Fitting a helical minibinder to an ascorbate-specific EIIA protein

The chemical problem at this site is to cover exposed hydrophobic side chains, spread across helices and loops, while accommodating the histidines and charged groups among them. Burying nonpolar surface is generally favorable, but a polar group that loses its water needs a new partner. The target is the ascorbate-specific PTS system EIIA component from Eubacteriales, possibly a single domain of it, and the binder is a helical protein of 94 residues. All structures here are computed, as are the effects on binding, and none has been checked by experiment.

Target sequence: MEGFELTTQLVRFEKSAKDWEDAIRIATKDLLAGGYIKESYVDGIIDCVKEFGPYIVIAPDIALPHARPEKGAIKPGYSVTRFEEPVAFEADGSANARLFISLSCVESDTHILVLQEIVGILSDEEKKNMLFETDDAAEIVKAFHPQN

Starting binder: NEEEEEEEEEAKEYIEKIKEIMKEKNDVELVLAAHALFLFREKFEKYKDEILELIRDYAKKNKPGPYFRRAIRLFLYFFGDSELVKELYKEYVQ

Predicted starting complex, target first:
């Protein structure tokens, strides 16, 4: 992914979150601290989940926190947060996630490229299993930035 | 201007990609495509009827999974007051 850099500073391992709002705030913390997004962007994600339900849960155990750029995306980037314990978005257990890939896209062409990379990783069972099991942030970085 | 030309070319490219994904019936990629349409909806405004028809045709031929049903709710936000959106809401949200 050109123009995007995932570093170990943007990879976070957590045991659990208090609830799904807390999980989103944890998962976006490093993007916020790094100046990729404003606090209003985080609020925008949470408000959208409240209004439309857990749209960010895109596949079993995987969430992609994101909002419209106008909510406060400053520069393109993403972060990876994994929770040991699943985070429930619905009381009935129909929407759970452990792996949170938080995304700041300021333009649609970068969004398309990032989504294509994410689909490629999730289609590779060995890479997907590694993302859920590793304790090594460098392995996660390598999965998103393969060797040239 | 150059910015508008690039945005229109990107939108056309994305619509063709959605058509390809629908032929392969890849629900995960379709969910991700729906999120891009939501995020950048001003770029897709002139194609909104075409996109809605594609989604309805897909949903008629396939039983939408839970992830695609969640994505449909974003289209309700995206299009607001379209008659087709109201139809999709009745079929797939309620």
């Amino acid at each position: 992914m050109e123009g995007f850099e995932l570093t170990t500073q943007l990879v976070r391992f957590e045991k659990s979150a208090k609830d799904w709002e807390d999980a989103i705030r944890i998962a976006t913390k490093d993007l916020l601290a790094g100046g990729y997004i404003k606090e209003s962007y985080v609020d925008g994600i949470i408000d959208c989940v409240k209004e439309f339900g857990p749209y960010i849960v895109i596949a079993p155990d995987i969430a992609l926190p994101h909002a419209r750029p106008e909510k406060g995306a400053i520069k393109p980037g993403y972060s990876v947060t994994r929770f040991e314990e699943p985070v429930a978005f619905e009381a009935d257990g129909s929407a759970n996630a452990r792996l949170f890939i938080s995304l700041s896209c300021v333009e649609s062409d970068t969004h398309i490229l990032v989504l294509q990379e994410i689909v490629g990783i999730l289609s590779d069972e060995e890479k997907k299993n590694m993302l859920f099991e590793t304790d090594d942030a460098a392995e996660i970085v390598k999965a998103f930035h393969p060797q040239n | 201007n150059e910015e508008e030309e690039e945005e229109e070319e990107e939108a056309k490219e994305y619509i063709e990609k959605i058509k390809e994904i629908m032929k392969e019936k890849n629900d995960v990629e379709l969910v991700l495509a729906a999120h891009a349409l939501f995020l950048f909806r001003e770029k897709f405004e002139k194609y909104k009827d075409e996109i809605l028809e594609l989604i309805r045709d897909y949903a008629k031929k396939n039983k939408p999974g839970p992830y695609f049903r969640r994505a449909i709710r974003l289209f309700l936000y995206f299009f607001g007051d379209s008659e087709l959106v109201k139809e999709l809401y009745k079929e797939y949200v309620q």

In the starting model, the binder's second helix lies against target Ile58, His66, Leu115 and Val119, and its fifth helix meets target Phe52, Tyr55 and the loop from Val57 to Pro60. Each trial modifies the current lead, initially this design, and is compared with it.

Trial 1. H35A removes a binder histidine in the second helix that packs against target Tyr55 and His66, hydrogen bonding to the backbone of the former and to the latter as well. The mutation is expected to hurt binding, and it is not kept. The binder can no longer be placed reliably on the target. In this starting framework, the imidazole's directional bonds probably help to fix its orientation.

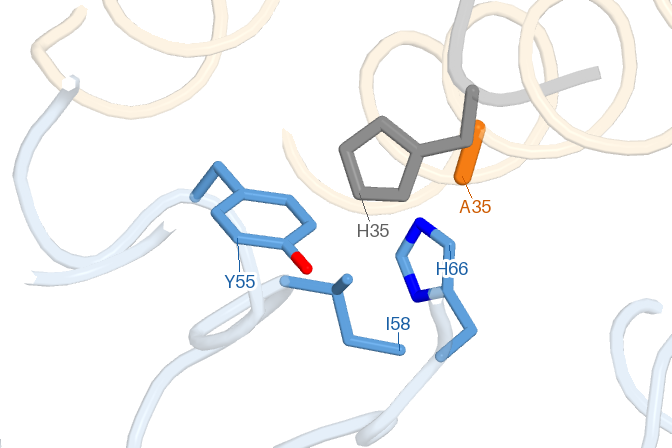
H35A near target Tyr55, Ile58 and His66, with the old side chain in gray, the new one in orange and target residues in blue. Here and below, any dashes link polar atoms that lie close in one sampled model; only those that persist from model to model count as bonds in the text.

Trial 2. F38V shrinks binder Phe38, a second-helix residue resting on target Cys48. This is expected to hurt badly, and the lead is unchanged. Again no dependable pose emerges. Valine has much less reach than phenylalanine, so it may leave a gap that nothing else in this design makes up for.

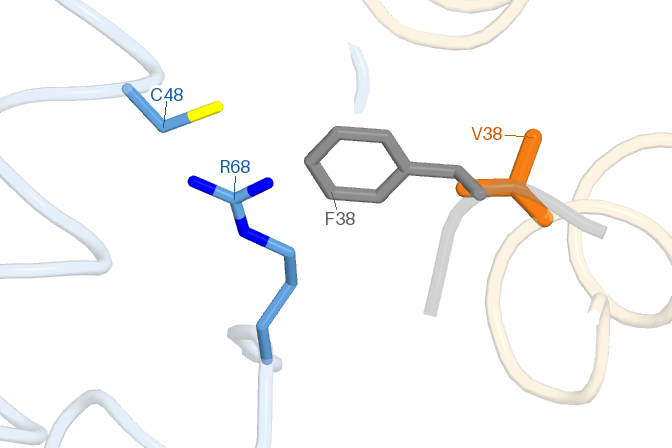
F38V with target Cys48 and Arg68.

Trial 3. In the binder's first helix, Y14L replaces a tyrosine that lies on target Ile112. Binding is expected to suffer, so tyrosine stays. The leucine only grazes Ile112 and the pose shifts: binder Phe40 picks up Ile112, while binder Leu32 leaves target Leu115 and binder Phe38 trades target Cys48 for His66. The broad aromatic ring apparently props this edge of the binder in place.

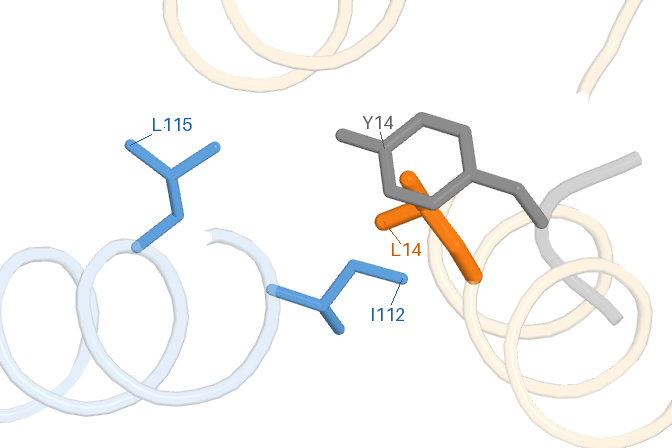
Y14L with target Ile112 and Leu115.

Trial 4. L74P puts proline into the binder's fifth helix, where leucine contacts target Phe52 and Tyr55. The mutation is expected to help, and this design becomes the current lead. Proline touches the same aromatic residues, so the contacts do not explain the gain. Its compact ring may sit well against them, or its constrained backbone may adjust the helix, although proline usually costs helical stability.

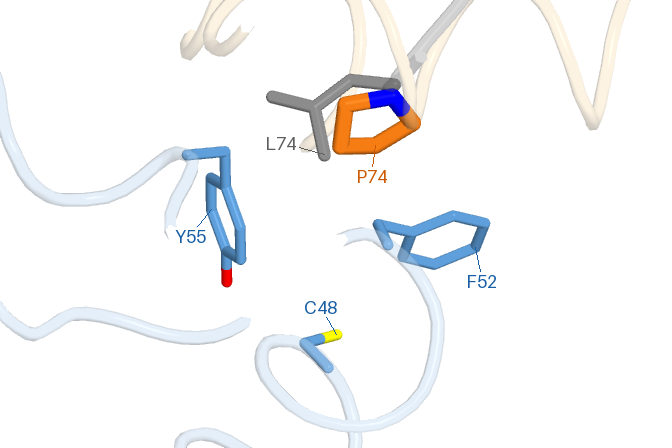
L74P with target Cys48, Phe52 and Tyr55.

Trial 5. A36R, E42N and Y67A arrive together. Binder Ala36 just brushes target His111, Glu42 forms a salt bridge with target Arg68, and Tyr67 covers target Val57, Ile58, Ala59 and Pro60. The combination is expected to hurt severely and is dropped. Modeling finds no convincing arrangement of the complex. Added bulk, a lost ion pair and a missing aromatic cover are all plausible causes, which this trial cannot separate.

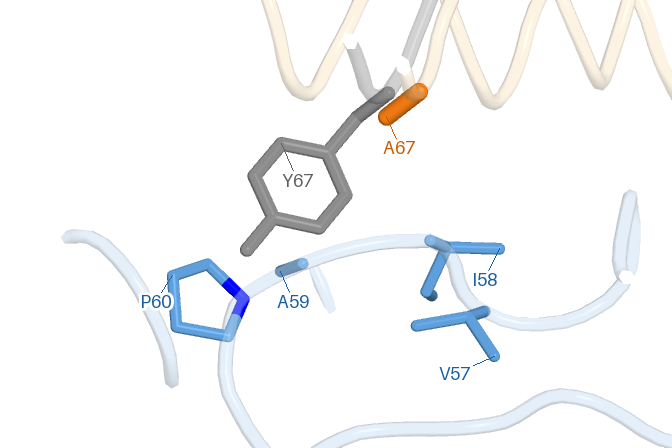
Y67A with target Val57, Ile58, Ala59 and Pro60.

Trial 6. L39I alters a second-helix leucine that packs against target His66, Ala67, Arg68 and His111 and makes a backbone hydrogen bond to Arg68. Little difference in binding is expected, and the lead stands. Isoleucine gives up His111 but retains the rest, suggesting that either branching pattern suits this pocket.

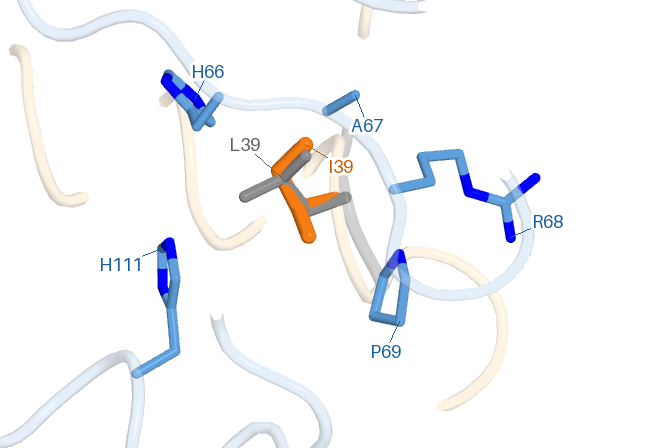
L39I with target His66, Ala67, Arg68, Pro69 and His111.

Trial 7. F78Y adds a hydroxyl to a fifth-helix ring that has no persistent contact with the target. The expected effect is neutral, and the mutation is not carried forward. Tyrosine finds no steady partner either, presumably because it lies outside the binding surface.

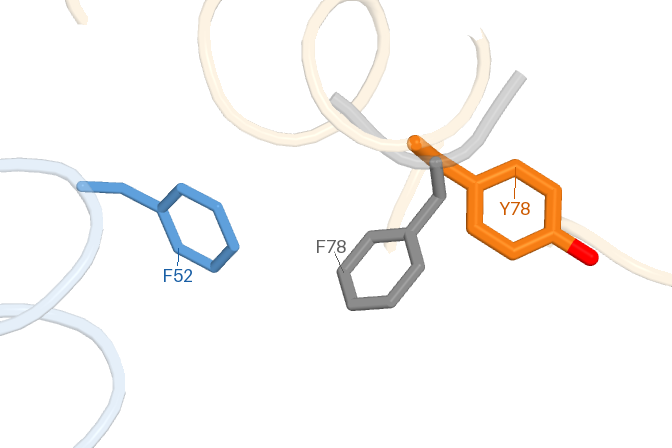
F78Y with target Phe52.

Trial 8. E10Q, F38M and K43E are combined. Binder Glu10 skims target Ser108, Phe38 now packs against target Cys48, Phe52 and Arg68, and Lys43 hydrogen bonds to Ser108. Together they are expected to hurt a great deal, and none is retained. Gln10 grazes target Asp109, Met38 packs only on target Tyr55, and Glu43 loses its hold. Reversing a charge near the target's acidic Glu107 and Asp109 could contribute, as could the lost ring packing.

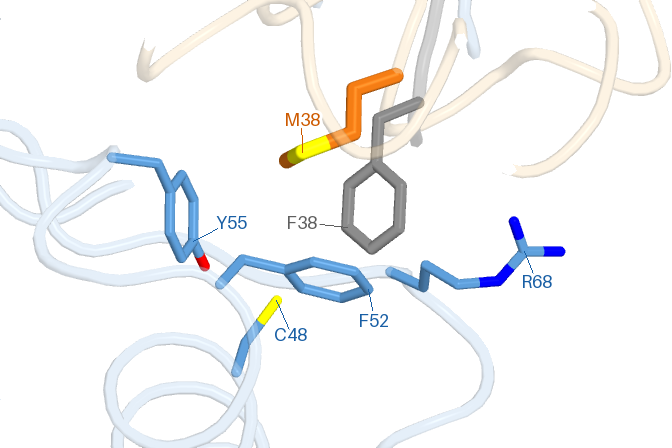
F38M with target Cys48, Phe52, Tyr55 and Arg68.

Trial 9. L32F, F40Q and P74V touch separate hydrophobic patches. Binder Leu32 sits among target Ile58, Leu115 and Val119; loop residue Phe40 lies on target Pro69, Glu107, Ser108 and His111; and Pro74 meets target Phe52 and Tyr55. A large loss of binding is expected, so the set is discarded. The resulting pose is too uncertain to interpret. Crowding at 32, polarity at 40 or removal of the proline could each be responsible.

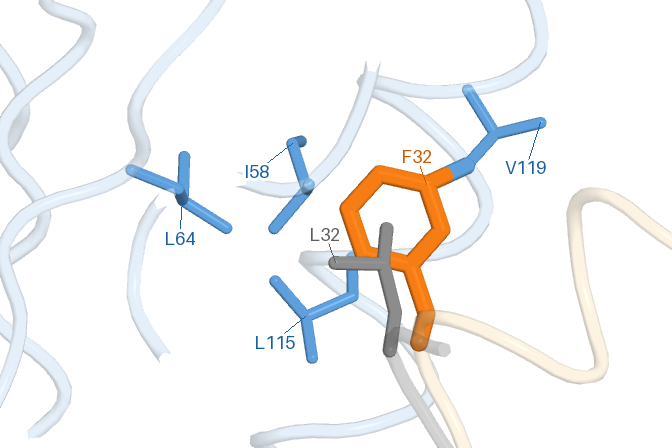
L32F with target Ile58, Leu64, Leu115 and Val119.

Trial 10. E10I, V31A and Y77F change binder residues that respectively skim target Ser108, pack on target Ile58 and pack on target Phe52. The set is expected neither to help nor to hurt appreciably, leaving the lead as it is. Ile10 makes no steady contact, while Ala31 and Phe77 keep their partners. Elsewhere, binder Lys43 loses its bond to Ser108, but small contacts appear, including binder His35 with target Leu64. These changes may simply offset one another.

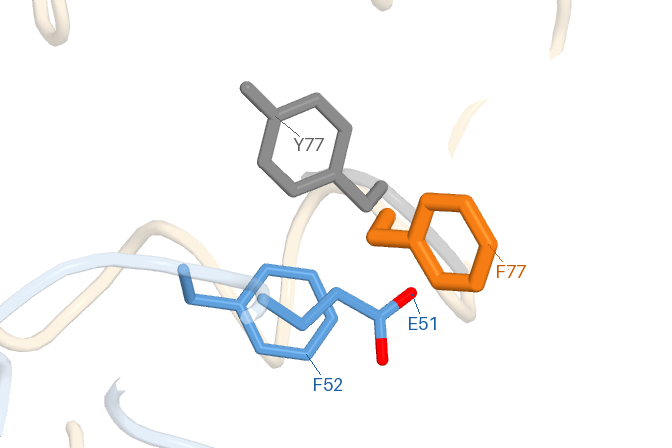
Y77F with target Glu51 and Phe52.

Trial 11. H35A returns, now in the design carrying Pro74, where binder His35 packs on target Tyr55 and His66 and bonds to the Tyr55 backbone. This time it is expected to help, and it joins the current lead. Alanine still touches His66, binder Leu32 reaches target Ile118, and binder Phe38 gains Tyr55 and His66, although binder Leu39 sheds some packing. The smaller residue seems to let its neighbors settle differently. Only L74P distinguishes this background from that of trial 1, so the proline evidently changes what position 35 needs.

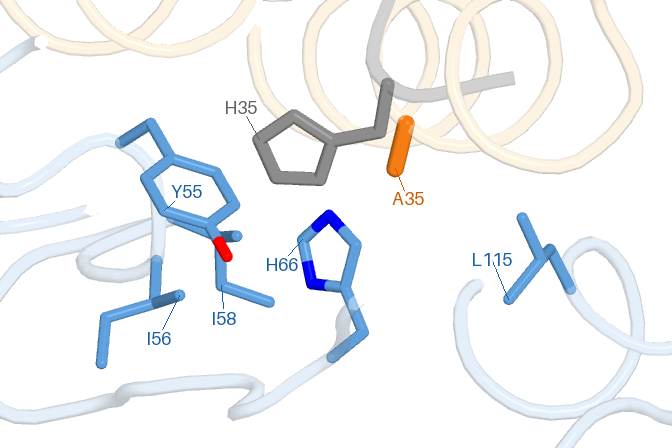
H35A with target Tyr55, Ile56, Ile58, His66 and Leu115.

Trial 12. V28L, F38V and L39I all lie in the second helix. Binder Val28 brushes target Ala59, Phe38 packs on target Tyr55, His66, Ala67 and Arg68, and Leu39 contacts target His66 and Cys105; both 38 and 39 make backbone hydrogen bonds to Arg68. The trio is expected to help and is adopted as the current lead. Leu28 extends to target Val119 and Leu122, Ile39 packs on His66 and target Pro69, and Val38 makes only glancing contact. The backbone bonds disappear. New hydrophobic coverage may outweigh these losses, but no mutation can be credited individually, and valine at 38 may merely be tolerated here.

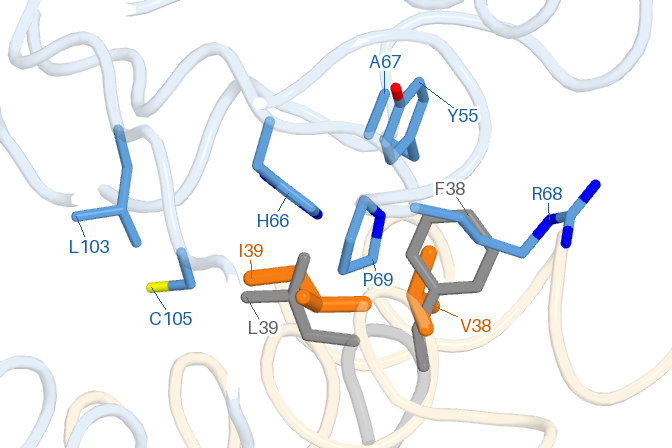
L39I and F38V with target Tyr55, His66, Ala67, Arg68, Pro69, Leu103 and Cys105.

Trial 13. K17E, A36S and A71M replace lightly engaged binder residues: Lys17 near target Gln116, Ala36 near target Ile112 and Leu115, and Ala71 near target Tyr55. They are expected to hurt substantially and are set aside. Glu17 hydrogen bonds to Gln116, Ser36 bonds to target His111, and Met71 packs on Tyr55 and target His66. However, binder Leu32 loses target Ile118 and binder Ala35 loses His66. The new interactions may come at the expense of a closer fit.

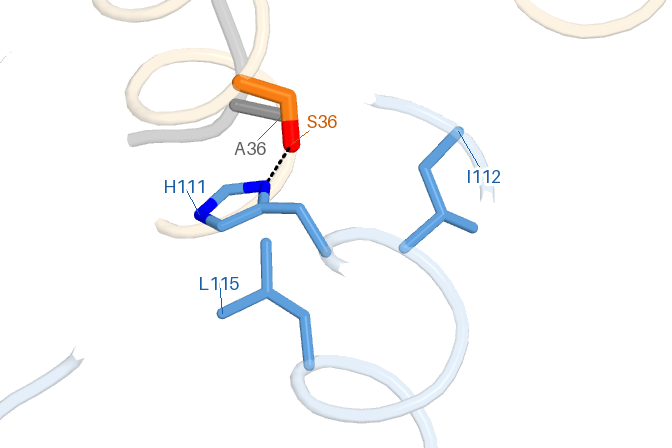
A36S with target His111, Ile112 and Leu115.

Trial 14. A71M is now made alone, lengthening the fifth-helix alanine that grazes target Tyr55. It is expected to hurt heavily, and alanine remains. Methionine again reaches Tyr55 and His66, while binder Leu28, Leu32 and Ala35 lose target Val119, Leu115 and His66, respectively. It probably acts as a wedge that lifts the second helix, and could by itself account for the previous result.

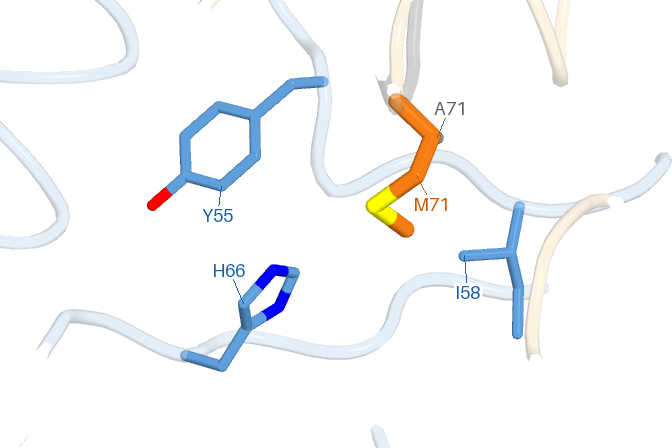
A71M with target Tyr55, Ile58 and His66.

Trial 15. K19R exchanges one basic residue for another at a first-helix position with no steady target contact. It is expected to hurt, and the lead keeps lysine. Arginine does not engage the target either, so the contacts offer no explanation.

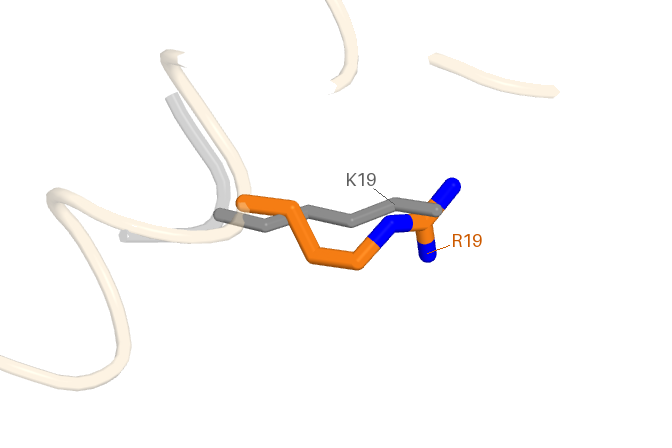
K19R, with no target residue close enough to be drawn.

Trial 16. A36P introduces proline into the second helix, where alanine lightly touches target Ile112 and Leu115. The expected harm is large, and the mutation is rejected. Proline packs on both residues and on target His111, but binder Leu28, Phe40 and Arg73 lose their packing on target Val119, Cys105 and Phe52, respectively. Distortion of this central helix would plausibly explain such scattered losses.

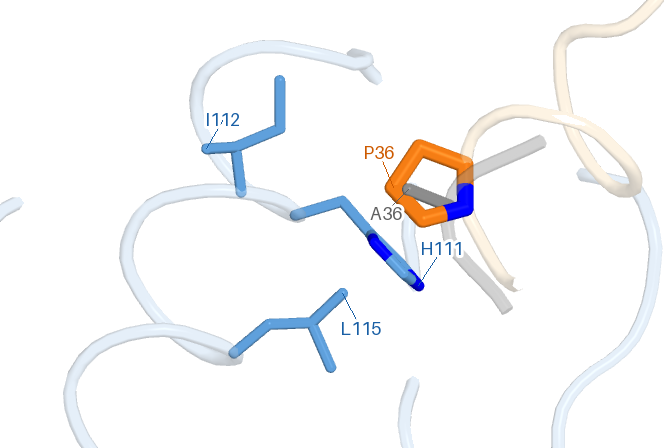
A36P with target His111, Ile112 and Leu115.

The best design overall comes from trial 12 and carries V28L, H35A, F38V, L39I and L74P. Its interface is modeled with confidence, and it is predicted to bind far better than the starting design.

Final binder: NEEEEEEEEEAKEYIEKIKEIMKEKNDLELVLAAAALVIFREKFEKYKDEILELIRDYAKKNKPGPYFRRAIRPFLYFFGDSELVKELYKEYVQ

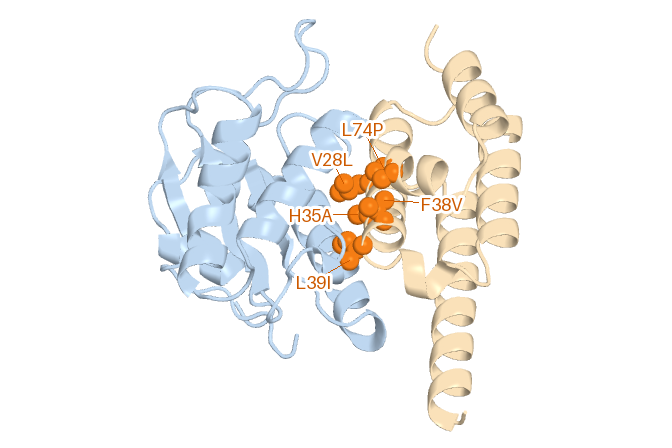
The whole final complex, with the target in pale blue, the binder in pale orange and side chains that differ from the start as orange spheres.

For this target, the predictions favor a largely hydrophobic, closely fitted surface. Leucines at binder positions 28 and 32 cover target Leu115, Ile118, Val119 and Leu122, while a branched aliphatic residue at 39 sits against target His66. Aromatic rings serve around the edges, with binder Tyr14 and Phe40 on target Ile112 and binder Tyr67 over the target's Val57 to Pro60 loop, though only Tyr14 is tested alone. Target Phe52 and Tyr55 are best matched by proline at 74, with a ring at 77 alongside Phe52.

The models also favor alanine at 36 and 71, and at 35 once Pro74 is present. They argue against bulk at 71, proline at 36, and shrinking 35 or 38 in the unmodified starting framework. Extra contacts at one position are a poor bargain in these predictions when the second helix loses its seat on the target.